Designing a minibinder against the copper chaperone PCu(A)C

The starting design was a 90-residue minibinder that rested its strands against the strands and loops of PCu(A)C, a copper chaperone from Pseudomonadota. Every structure and binding outcome described here was computed, with no experiment behind it.

Target sequence: MLRTLTLLITGLAMALLAGCQPPAQLLVEKAELQLSPVAESPSVLYFTIRGGPSDTVLRSISSPNILRLEMHETVEENGMSMMKPITAVAVPSRGKVEFERGGKHVMVWGVDAAARKAGKATFLFSFSNGEKIEVDAALKALKPHDGMAH

Starting binder: MKYRVFVNWFPDDEDESISVEDVKKVLKELFEKQGLSLDDFELIESGNDGYIIEEVEKPPKNISERAKVYNSETGKEITVDIFVWAEKID

The two are predicted to dock like this:
């Protein structure tokens, strides 16, 4: 009886400790805008989403510095890496969703002069649970080919 | 119905550059996989990075390819993200 009760108390305590996790927080991190060299050509946005305490869905991305954005994913089809448009991205609780080279990405048109001068653009991520997350993406420019530096 | 085609590329390392001529070798292969010839497109270069902008009736498919591209100036093979995007013109 006493040994059985001791084992139950010990087991319950370990279960309680295993259940005490840090609060999950919905986050957008590592945002980077790979800038095309020509303003009329699309640039590419990458980032990582960290899931919060419950499942959610990324519904939209917007920016005061950007004319137009479209989310895409890379899909292998018939030996080609095709771009498929996506309009919503599931974010599992405590999960990770990456927008990375060779995977999901955001095509970005019309990066304004203010963002180019600042070296960053501000993006607003809107989720189905009503959360909105604002992050800055660092602008990454292509190195000029053939020594265009004067 | 006409389309404008954008071709962008981004070396994986931001400190690297790649010539239009070296990227075109891979672009030719990507177009051939879809039964297209790159030579049938009017290539409009923008700046020194060789963007292709043209108006066509039969566009390529939208592609996001991580390609190995031989850099003829350095003698090294580098990874380049190549994007082909056809946009409908109103």
């Amino acid at each position: 009886m006493l040994r059985t009760l001791t084992l139950l108390i010990t087991g319950l305590a370990m279960a309680l400790l295993a259940g005490c996790q840090p609060p999950a927080q919905l986050l957008v991190e590592k945002a980077e805008l790979q800038l095309s060299p020509v303003a009329e050509s699309p640039s590419v946005l990458y980032f990582t989403i960290r899931g919060g305490p419950s499942d959610t869905v990324l519904r939209s991305i917007s920016s005061p510095n950007i004319l137009r954005l479209e989310m895409h994913e890379t899909v292998e089809e018939n030996g080609m890496s095709m771009m498929k448009p996506i309009t919503a991205v599931a974010v599992p609780s405590r999960g990770k969703v990456e927008f990375e080279r060779g995977g999901k990405h955001v095509m970005v048109w019309g990066v304004d002069a203010a963002a180019r001068k600042a070296g960053k653009a501000t993006f607003l991520f809107s989720f189905s649970n009503g959360e909105k997350i604002e992050v800055d993406a660092a602008l990454k420019a292509l190195k000029p080919h053939d020594g265009m530096a004067h | 119905m006409k389309y404008r085609v954008f071709v962008n590329w981004f070396p994986d390392d931001e400190d690297e550059s790649i010539s239009v001529e070296d990227v075109k070798k891979v672009l030719k292969e990507l177009f051939e996989k879809q039964g297209l010839s790159l030579d049938d497109f009017e290539l409009i270069e923008s700046g020194n990075d060789g963007y292709i902008i043209e108006e066509v009736e039969k566009p390529p498919k939208n592609i996001s390819e991580r390609a190995k591209v031989y850099n003829s100036e350095t003698g090294k093979e580098i990874t380049v993200d190549i994007f082909v995007w056809a946009e409908k013109i109103d």

On the binder's fifth strand, Phe83 lay against target Val44, Met83 and His105, and Trp85 against target His72, Met83, Met107 and Trp109. On its first strand, Phe10 covered target Gln34, Ser36, Val44 and Leu142. Binder Asn62 and Ser64 made backbone hydrogen bonds with target Met83 and Ser81, and several acidic binder residues formed salt bridges. Each variant changed the binder in the current lead, meaning the best design up to that point.

With p.Leu30Ile/p.Ile63Val, the binder was predicted to rank alongside the starting design. Position 30, in the first helix, had no lasting contact with the target either way. On the fourth strand, Ile63 had only grazed target Ser81 and Met83, and valine settled against Ser81. These conservative changes were not kept.

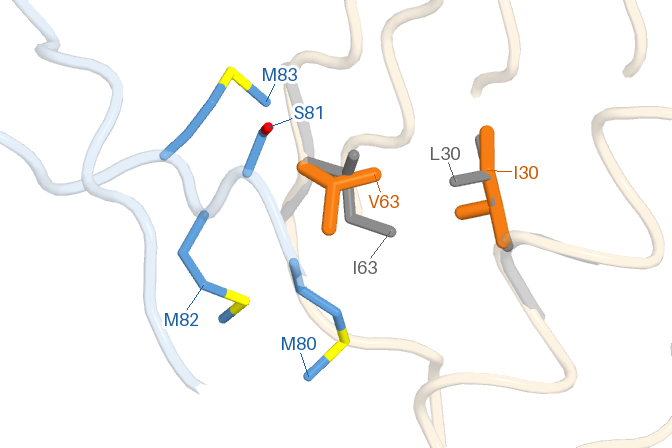
The changes p.Leu30Ile/p.Ile63Val with target Met80, Ser81, Met82 and Met83, showing old side chains in gray, new ones in orange and target residues in blue. Throughout, dashed lines are the polar contacts of just the one model drawn; only those that persist from model to model count as bonds in the text.

The predicted effect of p.Glu65Leu on binding was neutral. On the fourth strand, a hydrogen bond to target Ser81 gave way to packing against the same residue, and binder Ile63 reached target Met80. The new packing may have offset the lost bond, and the lead stayed as it was.

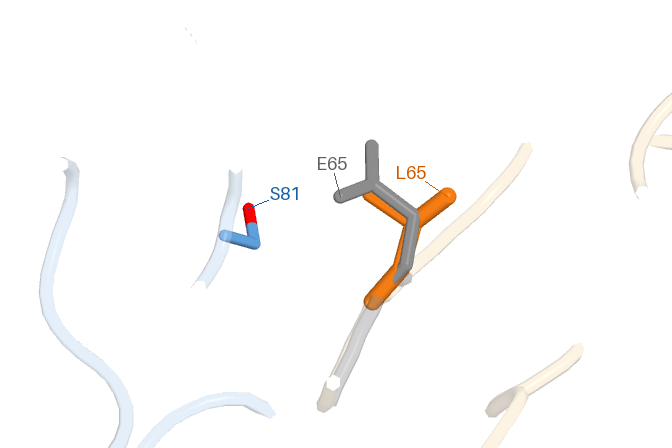
The change p.Glu65Leu beside target Ser81.

For modelled binding, p.Lys33Met/p.Asn62Leu was harmful. Helix position 33 still lay against target Met80, and loop position 62 kept its packing and backbone hydrogen bond with target Met83. Among shifts elsewhere, binder Trp85 exchanged target His72 for Pro42. Contacts at the changed positions did not explain the decline.

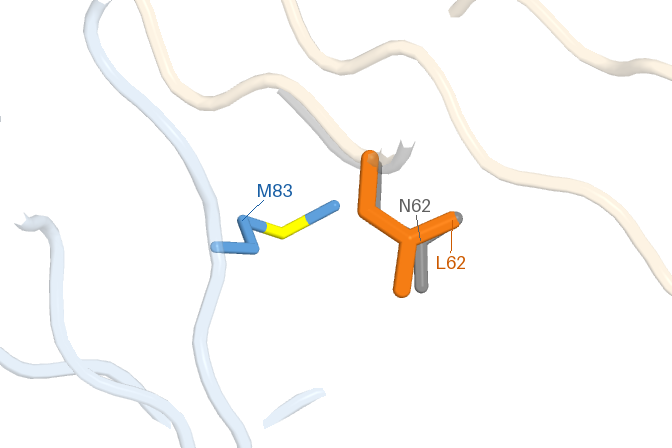
The change p.Asn62Leu beside target Met83.

Computed against the current lead, p.Phe10Met came out negative for binding. Methionine retained target Gln34 and Leu142 but lost Ser36 and Val44, and binder Phe83 lost target Met83. A flexible hydrophobic chain apparently could not cover this patch as a broad, rigid ring did.

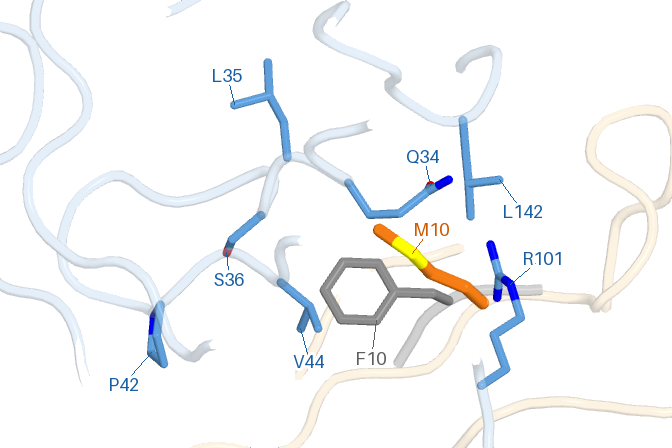
The change p.Phe10Met among target Gln34, Ser36, Val44 and Leu142.

The affinity expected with p.Glu14Ser roughly equalled that of the current lead. This loop residue gave up a salt bridge with target Lys140 and gained a backbone hydrogen bond with target Lys143. The bridge therefore seemed replaceable, although the change was not kept.

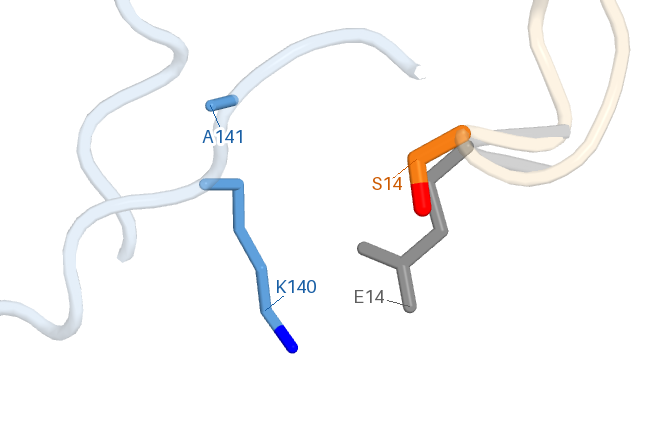
The change p.Glu14Ser near target Lys140 and Ala141.

With p.Phe10Leu/p.Pro11Asp, the binder was predicted to rank far below the current lead. Leucine kept only target Leu142 of the ring's partners, while position 11 traded packing on Leu142 for a salt bridge with target Lys143. Both new residues made backbone hydrogen bonds to target Arg101. Polar gains seemed poor compensation for lost packing, though neither change was tested alone.

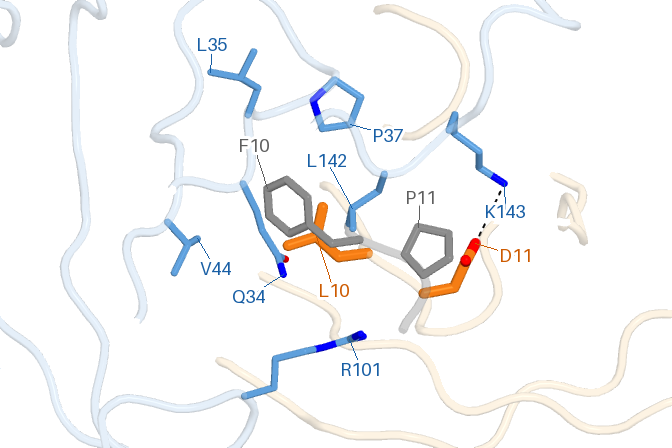
The changes p.Phe10Leu/p.Pro11Asp near target Gln34, Arg101, Leu142 and Lys143.

The predicted effect of p.Tyr51Ser/p.Phe83Val on binding was unfavorable. Position 51, on the third strand, only skimmed target Val38 and Ser41 before and after. At position 83, valine lost the ring's packing against target Val44, Met83 and His105, merely brushing Met83 and Met107. Its short reach was the likelier cause.

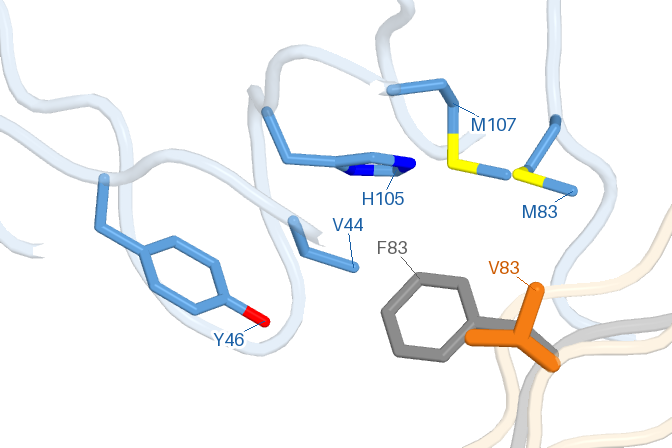
The change p.Phe83Val facing target Val44, Met83, His105 and Met107.

For modelled binding, p.Phe10Ser was detrimental. The small polar side chain scarcely reached target Gln34 and left Ser36, Val44 and Leu142 behind, while binder Phe83 lost target His105. As with methionine, the result suggested that this patch needed the area of a ring.

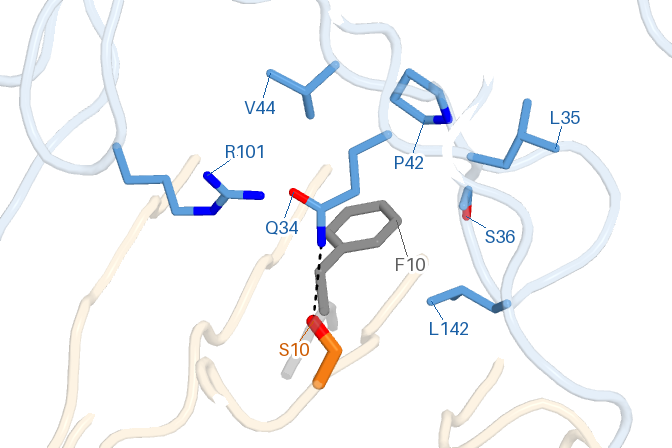
The change p.Phe10Ser with target Gln34, Ser36, Val44 and Leu142.

Compared with the current lead, p.Arg66Leu/p.Glu87Trp gave a negative computed outcome. On the fourth strand, leucine removed a positive charge near target Arg101 and still lay against Arg101 and Gly102. On the fifth, tryptophan lost the salt bridge with target Arg68 and made only glancing contacts. Binder Asp81 also lost its bridge to target Arg101, so the lost pairs may have outweighed any relief of repulsion.

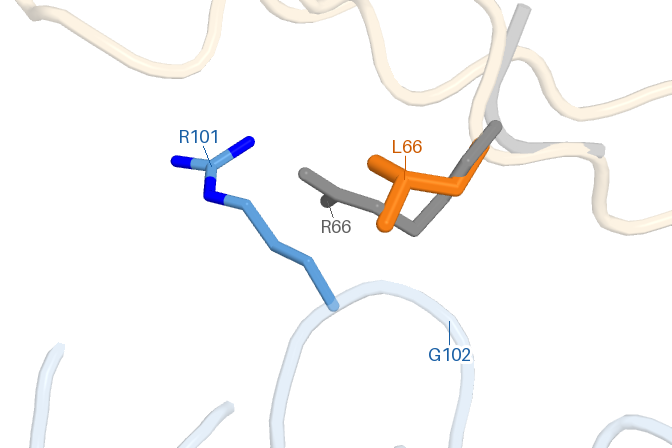
The change p.Arg66Leu beside target Arg101 and Gly102.

The affinity predicted for p.Gly47Ser/p.Asp81Thr exceeded that of the starting design, and this variant became the current lead. Ser47, on the second strand, came lightly against target Pro37 and Val38, where glycine had made no stable contact. Thr81, on the fifth, gave up the aspartate's packing and salt bridge with target Arg101, only grazing it and Tyr46. Elsewhere, binder Asp12 gained packing on target Arg101, and binder Asp15 a backbone hydrogen bond to target Lys143. These mixed shifts did not clearly explain the gain.

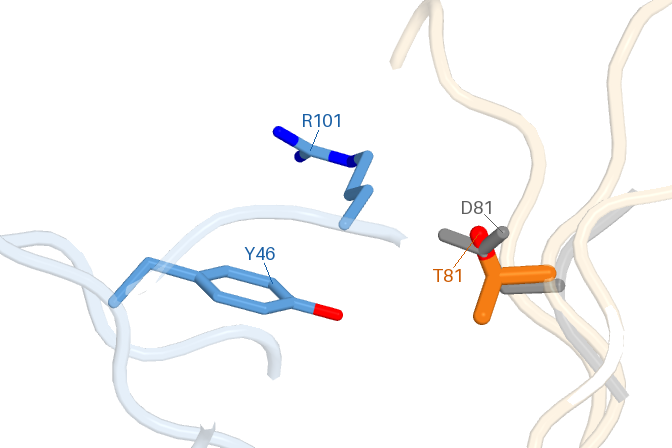
The change p.Asp81Thr near target Tyr46 and Arg101.

With p.Phe10Leu/p.Glu87Asp, the binder was expected to rank below this new lead. Leucine touched target Gln34, Tyr46 and Leu142 but lost the ring's contacts with Ser36 and Val44. Aspartate, one carbon shorter than glutamate, kept the charge yet no longer bridged to target Arg68. Either loss could have mattered.

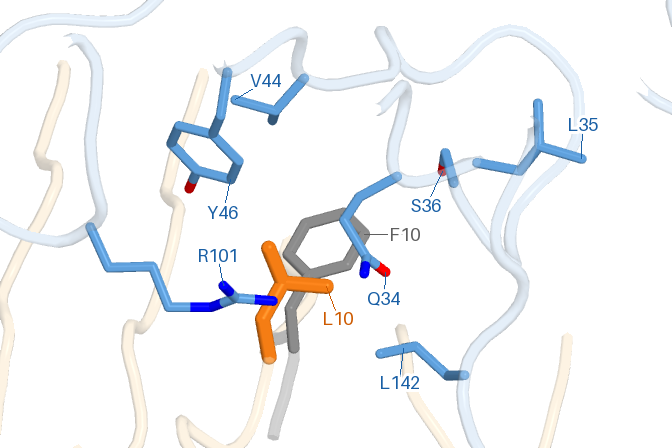
The change p.Phe10Leu among target Gln34, Ser36, Val44, Tyr46 and Leu142.

The computed effect of p.Ser64Ala on binding was favorable, and it was carried forward. This fourth-strand position kept its backbone hydrogen bond with target Ser81 and its packing on target Met83, so the contacts gave no direct explanation. The serine's original hydrogen bond to target Thr74 was already absent in the lead, and alanine perhaps avoided the cost of burying an unpaired hydroxyl.

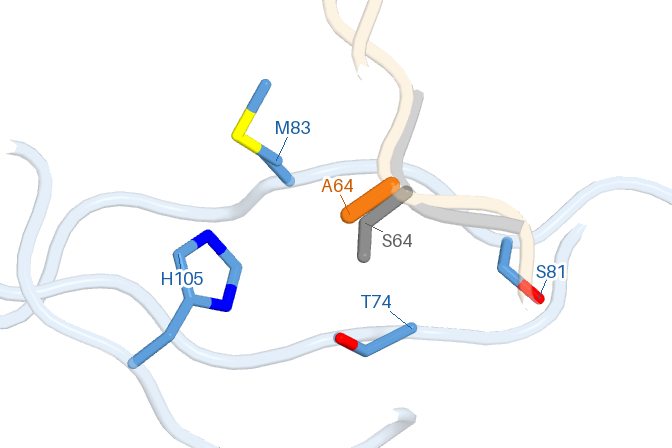
The change p.Ser64Ala with target Thr74, Ser81, Met83 and His105.

For predicted binding, p.Asn48Asp/p.Tyr51Phe was beneficial, and both changes joined the current lead. Loop position 48 stayed against target His145, while the ring at 51 eased away from target Val38. Binder Arg4 gained a salt bridge with target Glu40, and binder Asn8 and Phe10 reached target Pro37. However, Phe10 lost target Val44, and binder Asp12 lost target Arg101. The benefit may have come from this wider resettling and could not be assigned to either change.

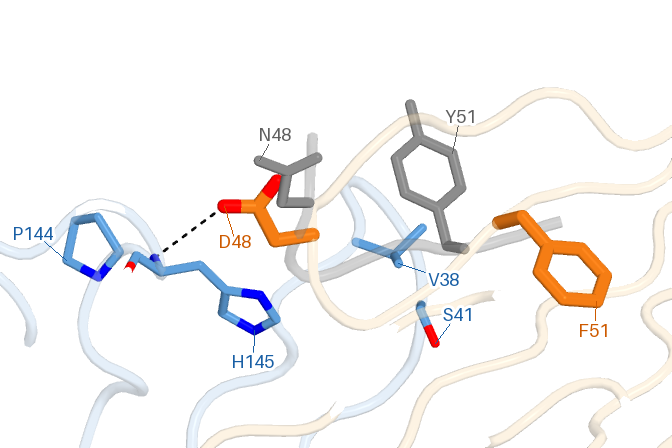
The changes p.Asn48Asp/p.Tyr51Phe near target Val38, Ser41, Pro144 and His145.

Computed against that lead, p.Asp49Glu/p.Glu87Gln was negative for binding. The longer acid at loop position 49 kept target Pro37 and Leu142 but lost its packing and hydrogen bond with His145. Neutral Gln87 could not maintain the salt bridge with target Arg68. Each seemingly mild change thus removed a specific polar interaction.

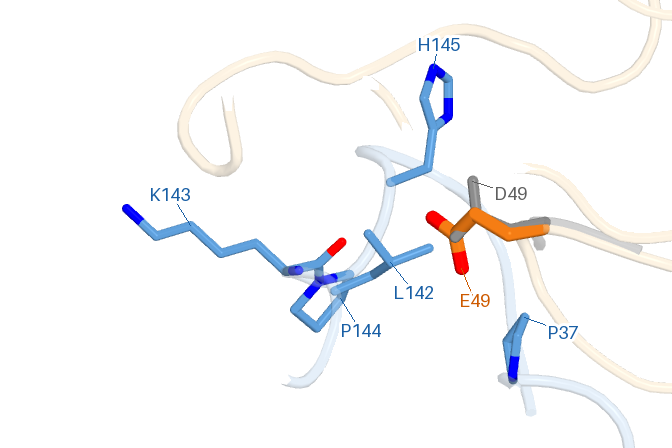
The change p.Asp49Glu near target Pro37, Leu142 and His145.

The affinity predicted for p.Phe83Gly trailed far behind that of the current lead. The ring had lain against target Val44, Met83, His105 and Met107, and without it the binder could not be placed reliably on the target. Phe83 therefore appeared to be a central anchor, although glycine may also have destabilized the strand.

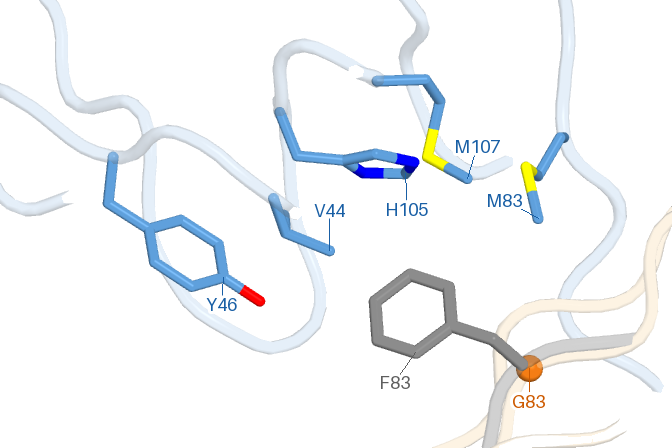
The p.Phe83Gly variant laid onto the earlier design's pose, with target Val44, Met83, His105 and Met107.

With p.Leu30Glu/p.Asp48Ser, predicted binding ranked far below the current lead. Binder Leu30 had by now come to rest on target Met80, a nonpolar partner that the charged glutamate hardly touched. Ser48 lost contact with target His145, and neighboring binder Asp49 lost its hydrogen bond to that histidine. Weakening two separate patches may explain the size of the drop.

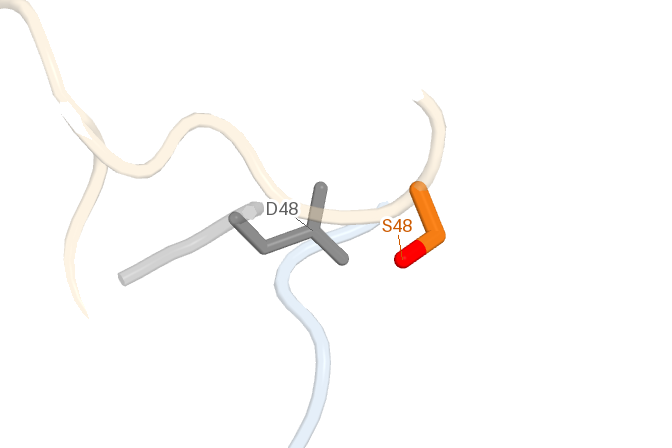
The change p.Asp48Ser, with the old binder laid onto the new pose and no target residue near enough to draw.

The modelled effect of p.Gly50Met/p.Phe83Leu on binding was unfavorable. On the third strand, glycine had skimmed target Val38, and methionine found no stable partner. Leu83 kept target Val44 but lost Met83, His105 and Met107, suggesting again that a smaller aliphatic side chain could not fill the ring's place.

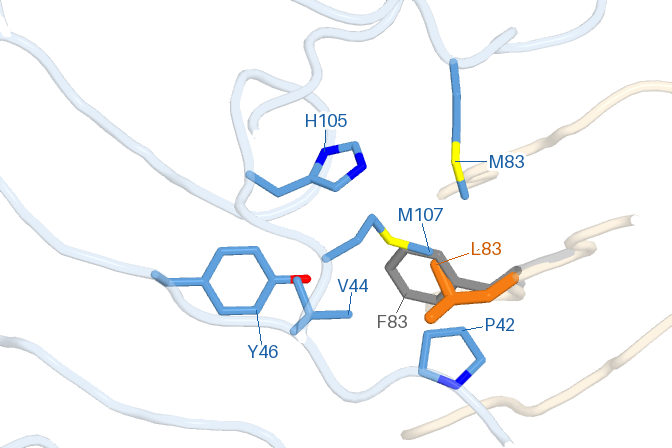
The change p.Phe83Leu facing target Val44, Met83, His105 and Met107.

For expected binding, p.Asp49Asn/p.Ile63Phe was harmful. Asparagine retained target Pro37 and Leu142 but lost His145, just as glutamate had. Phe63 lay against target Met80 and Met82, which isoleucine had only brushed. The repeated loss hinted that both the length and charge of Asp49 mattered, though it was never changed alone.

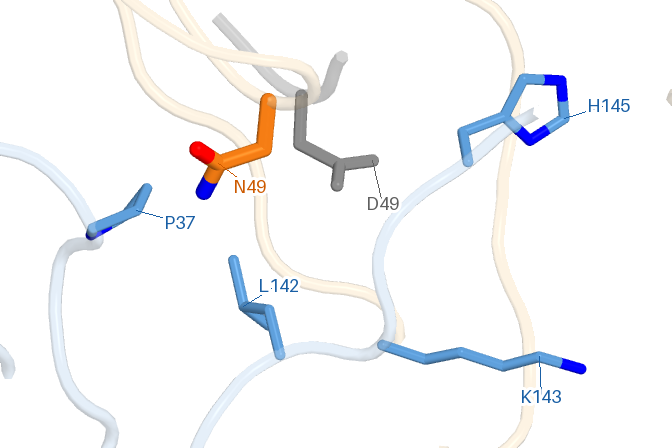
The change p.Asp49Asn near target Pro37, Leu142 and His145.

Set against the current lead, p.Asp48His/p.Ala64Glu had a negative computed outcome. His48 stayed against target His145. Glu64 kept the alanine's contacts and added hydrogen bonds to target Thr74 and the Gly102 backbone, but binder Leu30 and Lys33 lost target Met80, and binder Ser17 lost target His145. Accommodating a large charged group may have cost more than its new bonds returned.

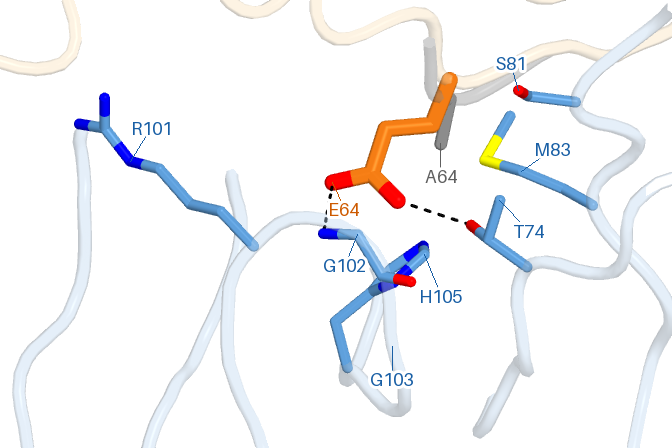
The change p.Ala64Glu among target Thr74, Ser81, Met83 and Gly102.

The best design overall carried p.Gly47Ser/p.Asn48Asp/p.Tyr51Phe/p.Ser64Ala/p.Asp81Thr. It was predicted to bind far better than the starting design, and its interface was modelled with confidence.

Final binder: MKYRVFVNWFPDDEDESISVEDVKKVLKELFEKQGLSLDDFELIESSDDGFIIEEVEKPPKNIAERAKVYNSETGKEITVTIFVWAEKID

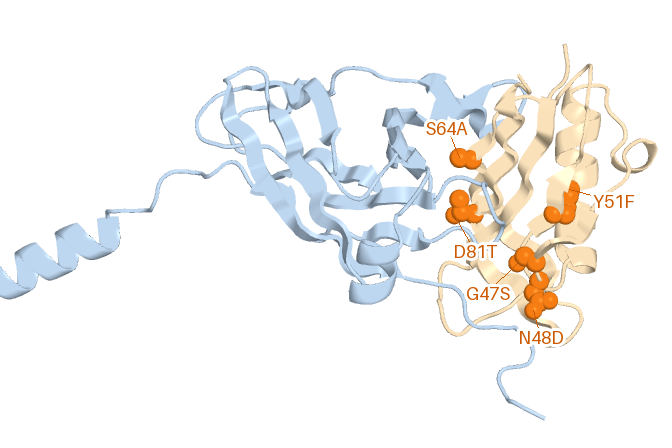
The whole final complex, with the target pale blue, the binder pale orange and side chains that differ from the start as orange spheres.

The predictions favored a binder built around aromatic anchors: Phe83 against target Val44, Met83, His105 and Met107, and Phe10 against target Gln34 through Pro37 and Leu142. Binder Trp85 added packing on target Pro42, His72, Met83 and Trp109, though it was never varied. Binder positions 62 and 64 paired their backbones with the target strand, and alanine was preferred to serine at 64.

Around those anchors, the evidence came from paired changes and was less certain. It favored Glu87 reaching target Arg68, aspartates at 48 and 49 beside target His145, and nonpolar Leu30 on target Met80, together with binder Ser47, Phe51 and Thr81. The predictions argued against replacing either phenylalanine anchor with a nonaromatic residue, altering the length or charge of the acids at 49 and 87, or adding polar contacts at the expense of the anchors' packing.